A minibinder for an Rrf2 family transcriptional regulator

The target was an Rrf2 family transcriptional regulator, with this sequence: MHVPIKVDYAVRALVDISMNSPTGGFVRAADTAERTSIPKAYLAQVLHSLRKAGFVTSTRGPNGGHALALEASSIKLSQIMALLDTSDSLVQCLGDSQSCCQLPSCAQRYVWQNVEQAVYGVLDAVSIADLSRQTLSIRPDAAATYSARKVATG

The starting binder had this sequence: SRPKRILLRAILRAGREVGESEREARRIYRKLRKRSESVIKMLIRYYRRVRAKSFFEFVRPLAQ

Predicted starting complex, target first:
């Protein structure tokens, strides 16, 4: 199992916006792209998908950019996965009942369904706010010196 | 319209499990059925994989 790159990038972008807009201000996409090492064009696609689904809001103008449209604690990894991993299930038969096996003879279907739900259960327990806090726990100076670290390592 | 029917059933079932009124669940559906097919399919994928409480907590603010 692997995390689709678009999901990885979306989570990076949401965490970046959360950490760099703590007072409800807007974060420029170019700044997010630079901090997260996401290709600028791909970040635009990601932000578009996130905006369309209601996870981010955007505004134009000199102070424009992107902000979270929901509380960071309310945005779960499971929701991002459901949005951006468009495969219908881990196995064909969970997504397309006509192609996999003869019901009710396919006992393995229930196993894969349970695995999928267990994975989503783990992801549903983790919010963007949790990841932002974990970033600060691993790197306690990240929030205080985020801009200063970028300048210092230039 | 099959994805929309599935979404309606999902919202009604999740609402019943969390004690939400049918009227409020239908109001939420009326807002969400206007979203793109990709968003509707995302909501269905989420419903099938998480607990009813988690699903309803997500759809309620999304319908504001």
């Amino acid at each position: 199992m692997h995390v689709p790159i678009k999901v990885d990038y979306a989570v990076r972008a949401l965490v970046d916006i959360s950490m760099n807009s703590p007072t409800g201000g807007f974060v420029r996409a170019a700044d997010t792209a630079e901090r997260t090492s996401i290709p600028k064009a791909y970040l635009a696609q990601v932000l578009h998908s996130l905006r369309k689904a209601g996870f981010v809001t955007s505004t134009r103008g000199p102070n424009g950019g992107h902000a979270l449209a929901l509380e960071a604690s309310s945005i779960k990894l499971s929701q991002i996965m459901a949005l951006l991993d468009t495969s219908d299930s881990l196995v064909q038969c969970l997504g397309d009942s006509q192609s996999c096996c003869q019901l009710p003879s396919c006992a393995q279907r229930y196993v894969w369904q349970n695995v999928e739900q267990a994975v989503y259960g783990v992801l549903d327990a983790v919010s963007i706010a949790d990841l932002s806090r974990q970033t600060l726990s691993i790197r306690p100076d990240a929030a205080a010196t985020y801009s200063a670290r970028k300048v210092a390592t230039g | 319209s099959r994805p929309k029917r599935i979404l309606l059933r999902a919202i009604l079932r999740a609402g019943r499990e969390v004690g939400e009124s049918e009227r409020e669940a239908r109001r939420i559906y009326r807002k969400l059925r206007k979203r793109s097919e990709s968003v509707i399919k995302m909501l269905i994928r989420y419903y099938r994989r998480v607990r009813a409480k988690s699903f309803f907590e997500f759809v309620r603010p999304l319908a504001q």

Every structure and binding outcome described here came from computation rather than experiment.

Changing the binder's valine 50 to methionine appeared to hurt predicted binding. In the starting design, which served as the parent, Val50 lay in a loop and rested against the target's Tyr120. The variant could not be placed reliably on the target, so it is only an inference that a long, flexible side chain fitted less well than a compact one.

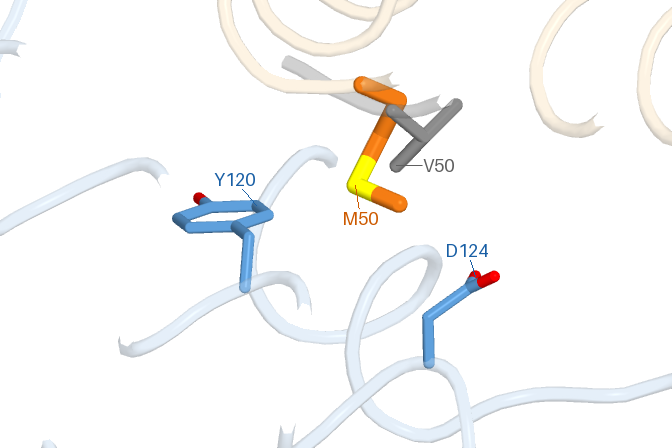
Valine 50 to methionine, with the old side chain in gray, the new one in orange, and target residues Tyr120 and Asp124 in blue. These views use one predicted model apiece and draw its polar contacts as dashes; the text follows the consensus of the predictions, so the two can differ.

The tyrosine 46 to glutamine variant fell far short of the parent in predicted binding. From the binder's third helix, Tyr46 packed against the target's Ser78, Gln79 and Ala82 and hydrogen-bonded to Gln79 and Asp124. No dependable bound structure emerged with glutamine, which can form hydrogen bonds but probably could not replace the ring's reach and broad surface.

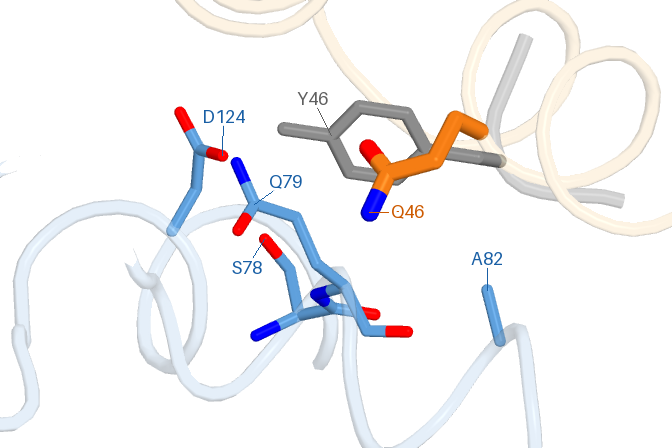
Tyrosine 46 to glutamine, beside target residues Ser78, Gln79, Ala82 and Asp124.

With methionine 42 changed to isoleucine, the binder was expected to grip the target far more loosely than the parent did. Met42, also in the third helix, lay against the target's Ala82 and Leu83, whereas the variant's placement was uncertain. Both side chains are hydrophobic, which suggested that shape mattered: isoleucine is shorter and branches next to the backbone.

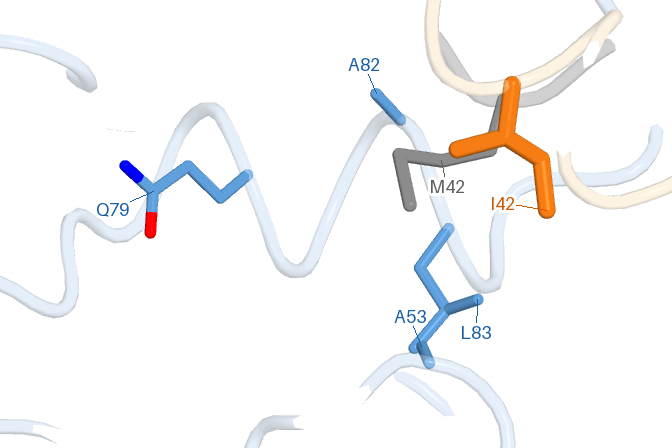
Methionine 42 to isoleucine, among target residues Ala53, Gln79, Ala82 and Leu83.

Mutating arginine 45 to glutamine seemed to make little difference to predicted binding, and the parent was retained. Arg45, in the binder's third helix, hydrogen-bonded to the backbone of the target's Ala82 and packed against Ala82 and Thr86. Glutamine only grazed Ala82 and Asp88, so the arginine's contacts were apparently dispensable.

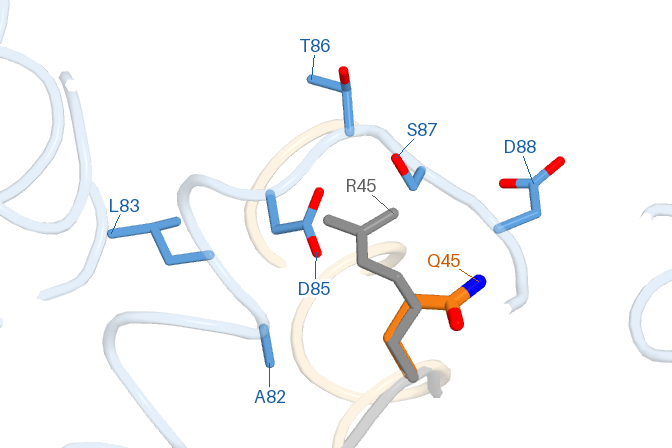
Arginine 45 to glutamine, near target residues Ala82, Thr86 and Asp88.

The serine 54 to arginine variant underperformed the parent in computed binding. Ser54, in the binder's fourth helix, hydrogen-bonded to the target's Asp124. Arginine packed against that aspartate and formed a salt bridge with it, but also brought its positive charge close to the target's Lys76. The repulsion may have outweighed the gain.

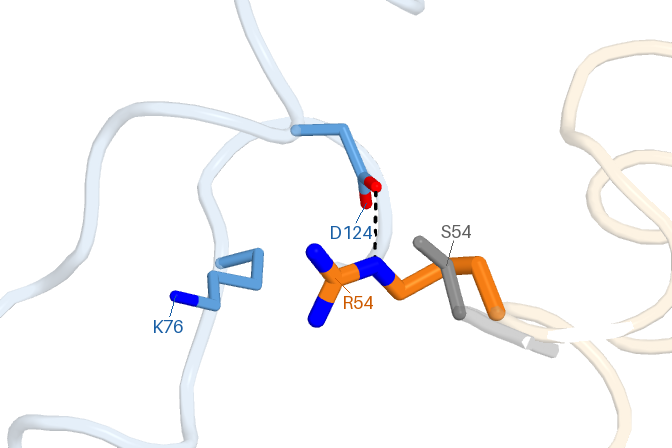
Serine 54 to arginine, with target residues Lys76 and Asp124.

Once serine 54 was changed to threonine, the binder's predicted hold was looser than the parent's. Threonine kept a hydroxyl group, yet the hydrogen bond to the target's Asp124 gave way to a marginal contact. Its extra methyl group may have turned the hydroxyl away from a suitable orientation.

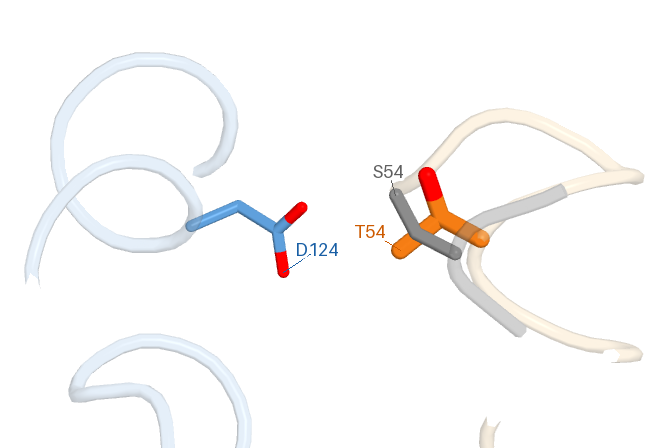
Serine 54 to threonine, beside the target's Asp124.

The phenylalanine 58 to tryptophan mutation appeared to weaken modelled binding. From the binder's fourth helix, either ring packed against the target's Phe55 and Gln79. The larger ring found no new partner, and the contacts alone did not explain the decline.

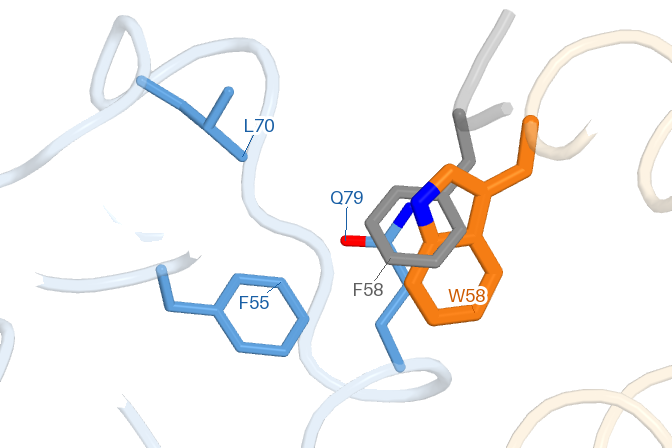
Phenylalanine 58 to tryptophan, with target residues Phe55, Leu70 and Gln79.

The phenylalanine 58 to valine variant trailed the parent by a wide margin in predicted binding. It yielded no trustworthy model of the complex. Valine was probably too short to reach the target's Phe55 and Gln79 as the phenyl ring had.

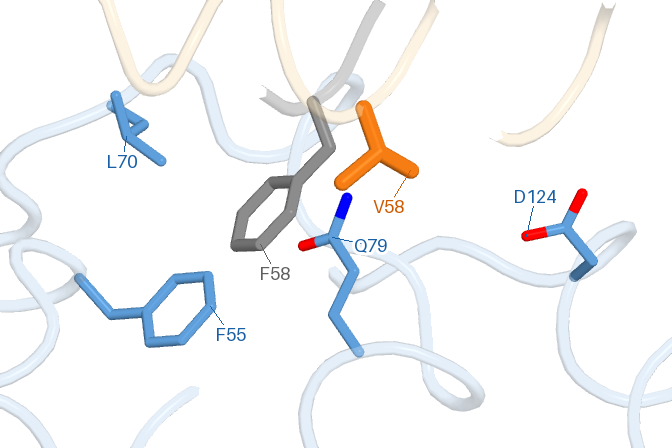
Phenylalanine 58 to valine, with target residues Phe55, Leu70, Gln79 and Asp124.

After mutation of arginine 45 to tryptophan, the binder was predicted to hold the target much more weakly than the parent did. How it would sit was left unresolved. Since glutamine had given up most of the contact with the target's Ala82 and Thr86 at no evident cost, the likelier difficulty was accommodating a bulky, rigid ring.

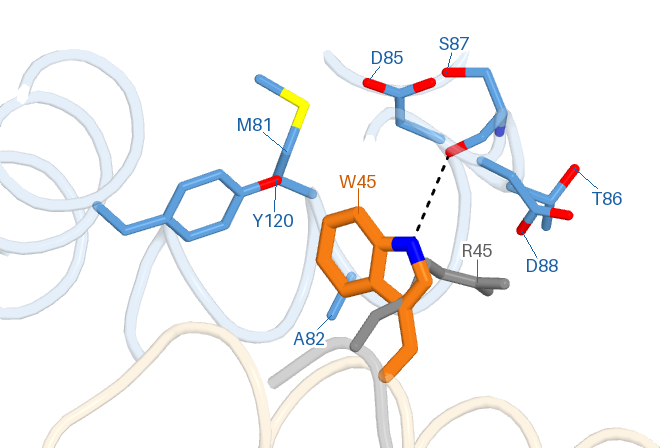
Arginine 45 to tryptophan, near target residues Ala82, Thr86, Asp88 and Tyr120.

Changing arginine 49 to tyrosine seemed neither to help nor to hurt predicted binding, and the mutation was not kept. Arg49, in the binder's third helix, packed against the target's Glu116 and Tyr120, formed a salt bridge with Glu116 and hydrogen-bonded to the backbone of Asp88. Tyrosine hydrogen-bonded to Glu116 and lay against Glu116, Gln117 and Tyr120, which apparently made up for the lost interactions.

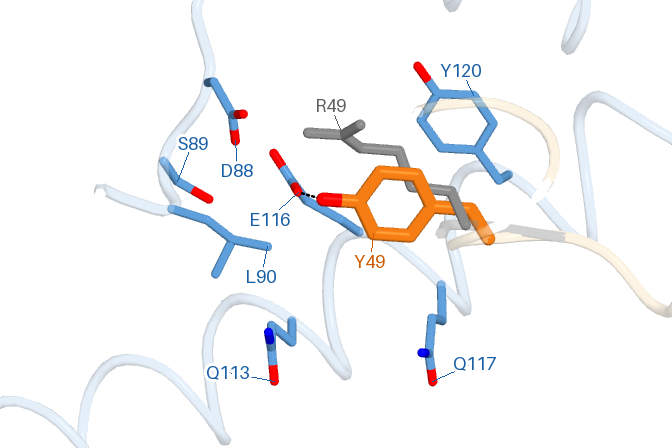
Arginine 49 to tyrosine, among target residues Asp88, Glu116, Gln117 and Tyr120.

The methionine 42 to glutamate variant performed far below the parent in computed binding. Its position on the target could not be established. A carboxylate is costly to remove from water, and the nonpolar side chains of the target's Ala82 and Leu83, which methionine had touched, presumably offered no compensation.

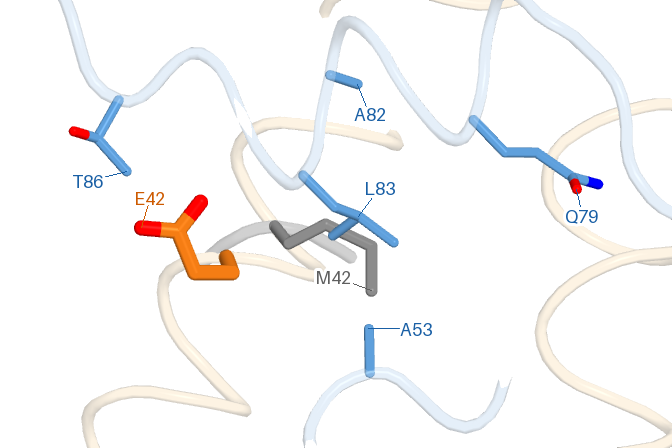
Methionine 42 to glutamate, near target residues Ala53, Ala82 and Leu83.

With methionine 42 changed to phenylalanine, the binder was expected to grip more tightly than the parent did. The ring kept the contacts with the target's Ala82 and Leu83 and extended to Ala53, Phe55 and Gln79. Fuller coverage of this largely nonpolar patch probably explained the gain, which came even though the binder's Arg49 lost its hydrogen bond to the target's Asp88 backbone. This variant became the parent.

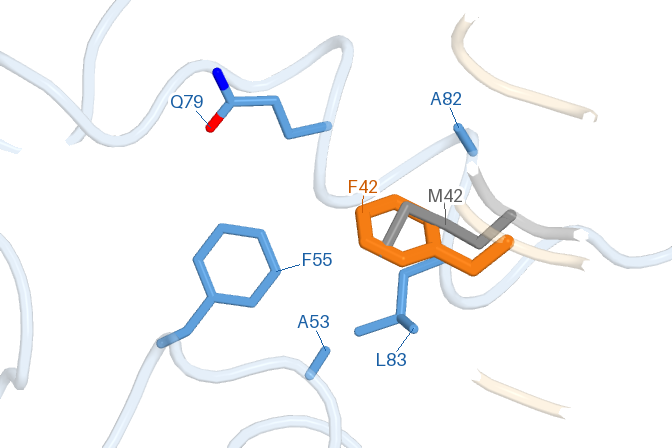
Methionine 42 to phenylalanine, among target residues Ala53, Phe55, Gln79, Ala82 and Leu83.

The valine 50 to glutamate mutation appeared to damage predicted binding severely. In the new parent, Val50 packed against both Tyr120 and Asp124 of the target. The variant gave no reliable complex, but a plausible cause was the exchange of nonpolar packing for a negative charge beside the aspartate.

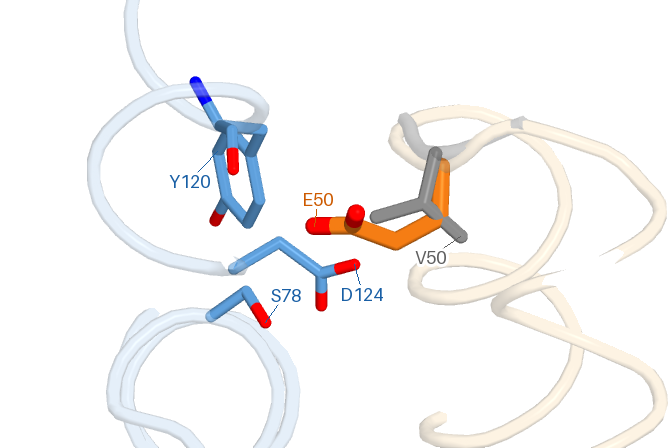
Valine 50 to glutamate, overlaid on the earlier design's pose, with target residues Ser78, Tyr120 and Asp124.

The arginine 49 to glutamine variant greatly underperformed the parent in modelled binding. Arginine had still provided a salt bridge to the target's Glu116 and packing against Glu116 and Tyr120, while the variant's bound arrangement was uncertain. Glutamine, with neither arginine's charge and length nor tyrosine's ring, may have been unable to engage those residues.

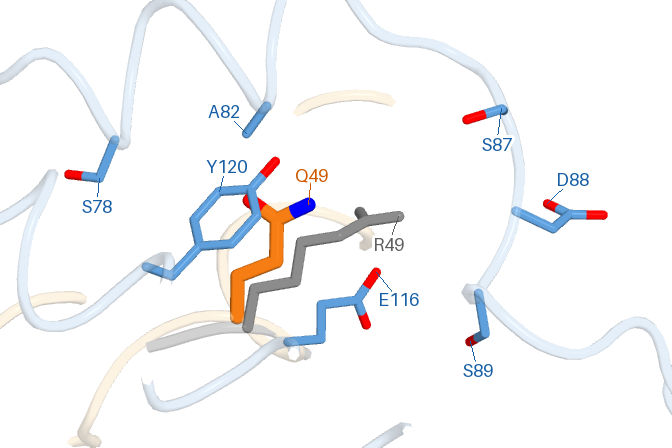
Arginine 49 to glutamine, overlaid on the earlier design's pose, near target residues Asp88, Glu116 and Tyr120.

Once glutamate 17 was changed to arginine, the binder's predicted hold was tighter than the parent's. The position lay in the binder's first helix, and neither side chain made lasting contact with the target, so the contacts did not account for the benefit of reversing the charge. The variant, carrying Arg17 and Phe42, became the parent.

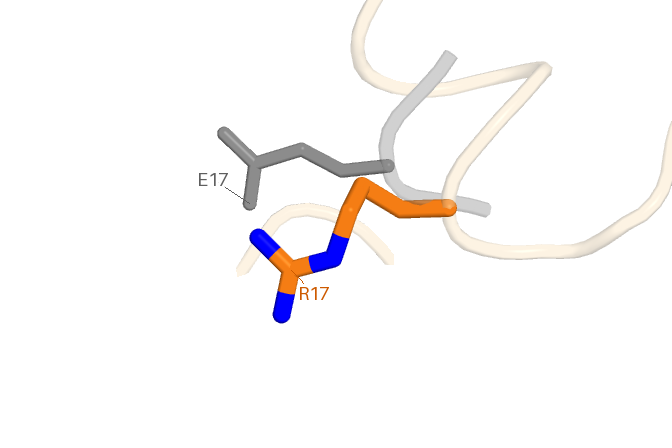
Glutamate 17 to arginine, with no target residue close enough to be drawn.

Mutating serine 38 to glutamate seemed to impair predicted binding. Ser38, in the binder's third helix, hydrogen-bonded to the target's Lys52, and glutamate replaced that bond with a salt bridge. The charge pair may not have repaid the cost of restraining and partly desolvating a longer side chain.

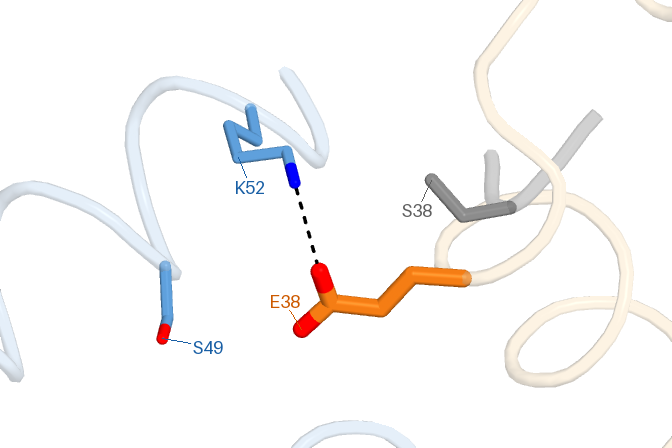
Serine 38 to glutamate, with target residues Ser49 and Lys52.

The proline 61 to alanine variant outperformed the parent in predicted binding and was kept. Pro61, in the binder's fourth helix, had no persistent contact with the target, and alanine only brushed the target's Leu70. So light a touch explained little. Proline lacks the amide hydrogen needed for helical hydrogen bonding, so its removal may have steadied the helix that carries the binder's Ser54 and Phe58.

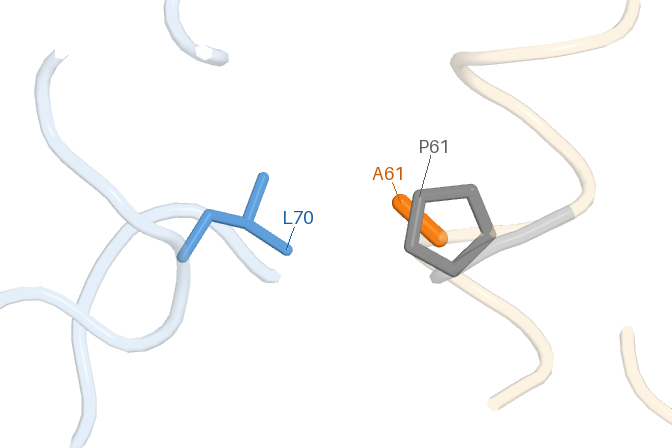
Proline 61 to alanine, beside the target's Leu70.

The best design combined methionine 42 to phenylalanine, glutamate 17 to arginine and proline 61 to alanine. It was predicted to bind far better than the starting design, and its interface was modelled with confidence. Its sequence was: SRPKRILLRAILRAGRRVGESEREARRIYRKLRKRSESVIKFLIRYYRRVRAKSFFEFVRALAQ

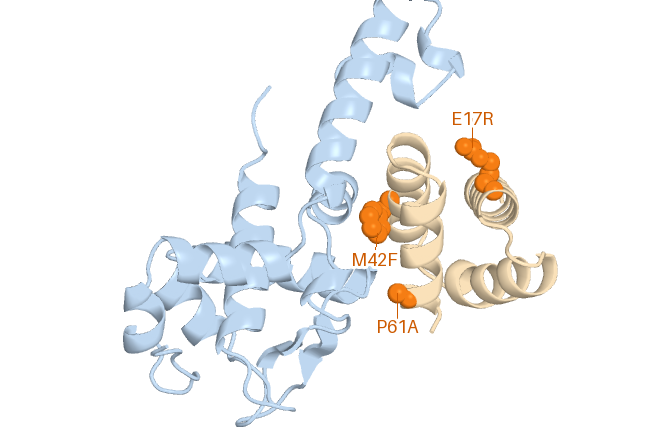
The whole final complex, with the target in pale blue, the binder in pale orange and the side chains that differ from the start as orange spheres.

Against this target, the predictions favored an aromatic core presented by the binder's third and fourth helices. Phe42 covered the target's Ala53, Phe55, Gln79, Ala82 and Leu83. Tyr46 combined packing with hydrogen bonds to the target's Gln79 and Asp124, and Phe58 met the target's Phe55 and Gln79. Isoleucine or glutamate at 42, glutamine at 46 and valine at 58 were strongly disfavored, and enlarging the ring at 58 to tryptophan also cost predicted binding.

Around that core, the predictions favored small serines at binder positions 38 and 54, hydrogen-bonded to the target's Lys52 and Asp124 respectively, over longer residues that formed salt bridges, and at 54 even over threonine. Position 50 did better with compact valine than with methionine or, especially, glutamate. Position 49 called for a side chain able to engage the target's Glu116 and Tyr120, such as arginine or, in the starting design, tyrosine, and fared badly with glutamine. Position 45 accepted arginine or glutamine but not tryptophan. Away from the main contacts, the predictions preferred arginine to glutamate at 17, for reasons the interface did not reveal, and helix-compatible alanine to proline at 61.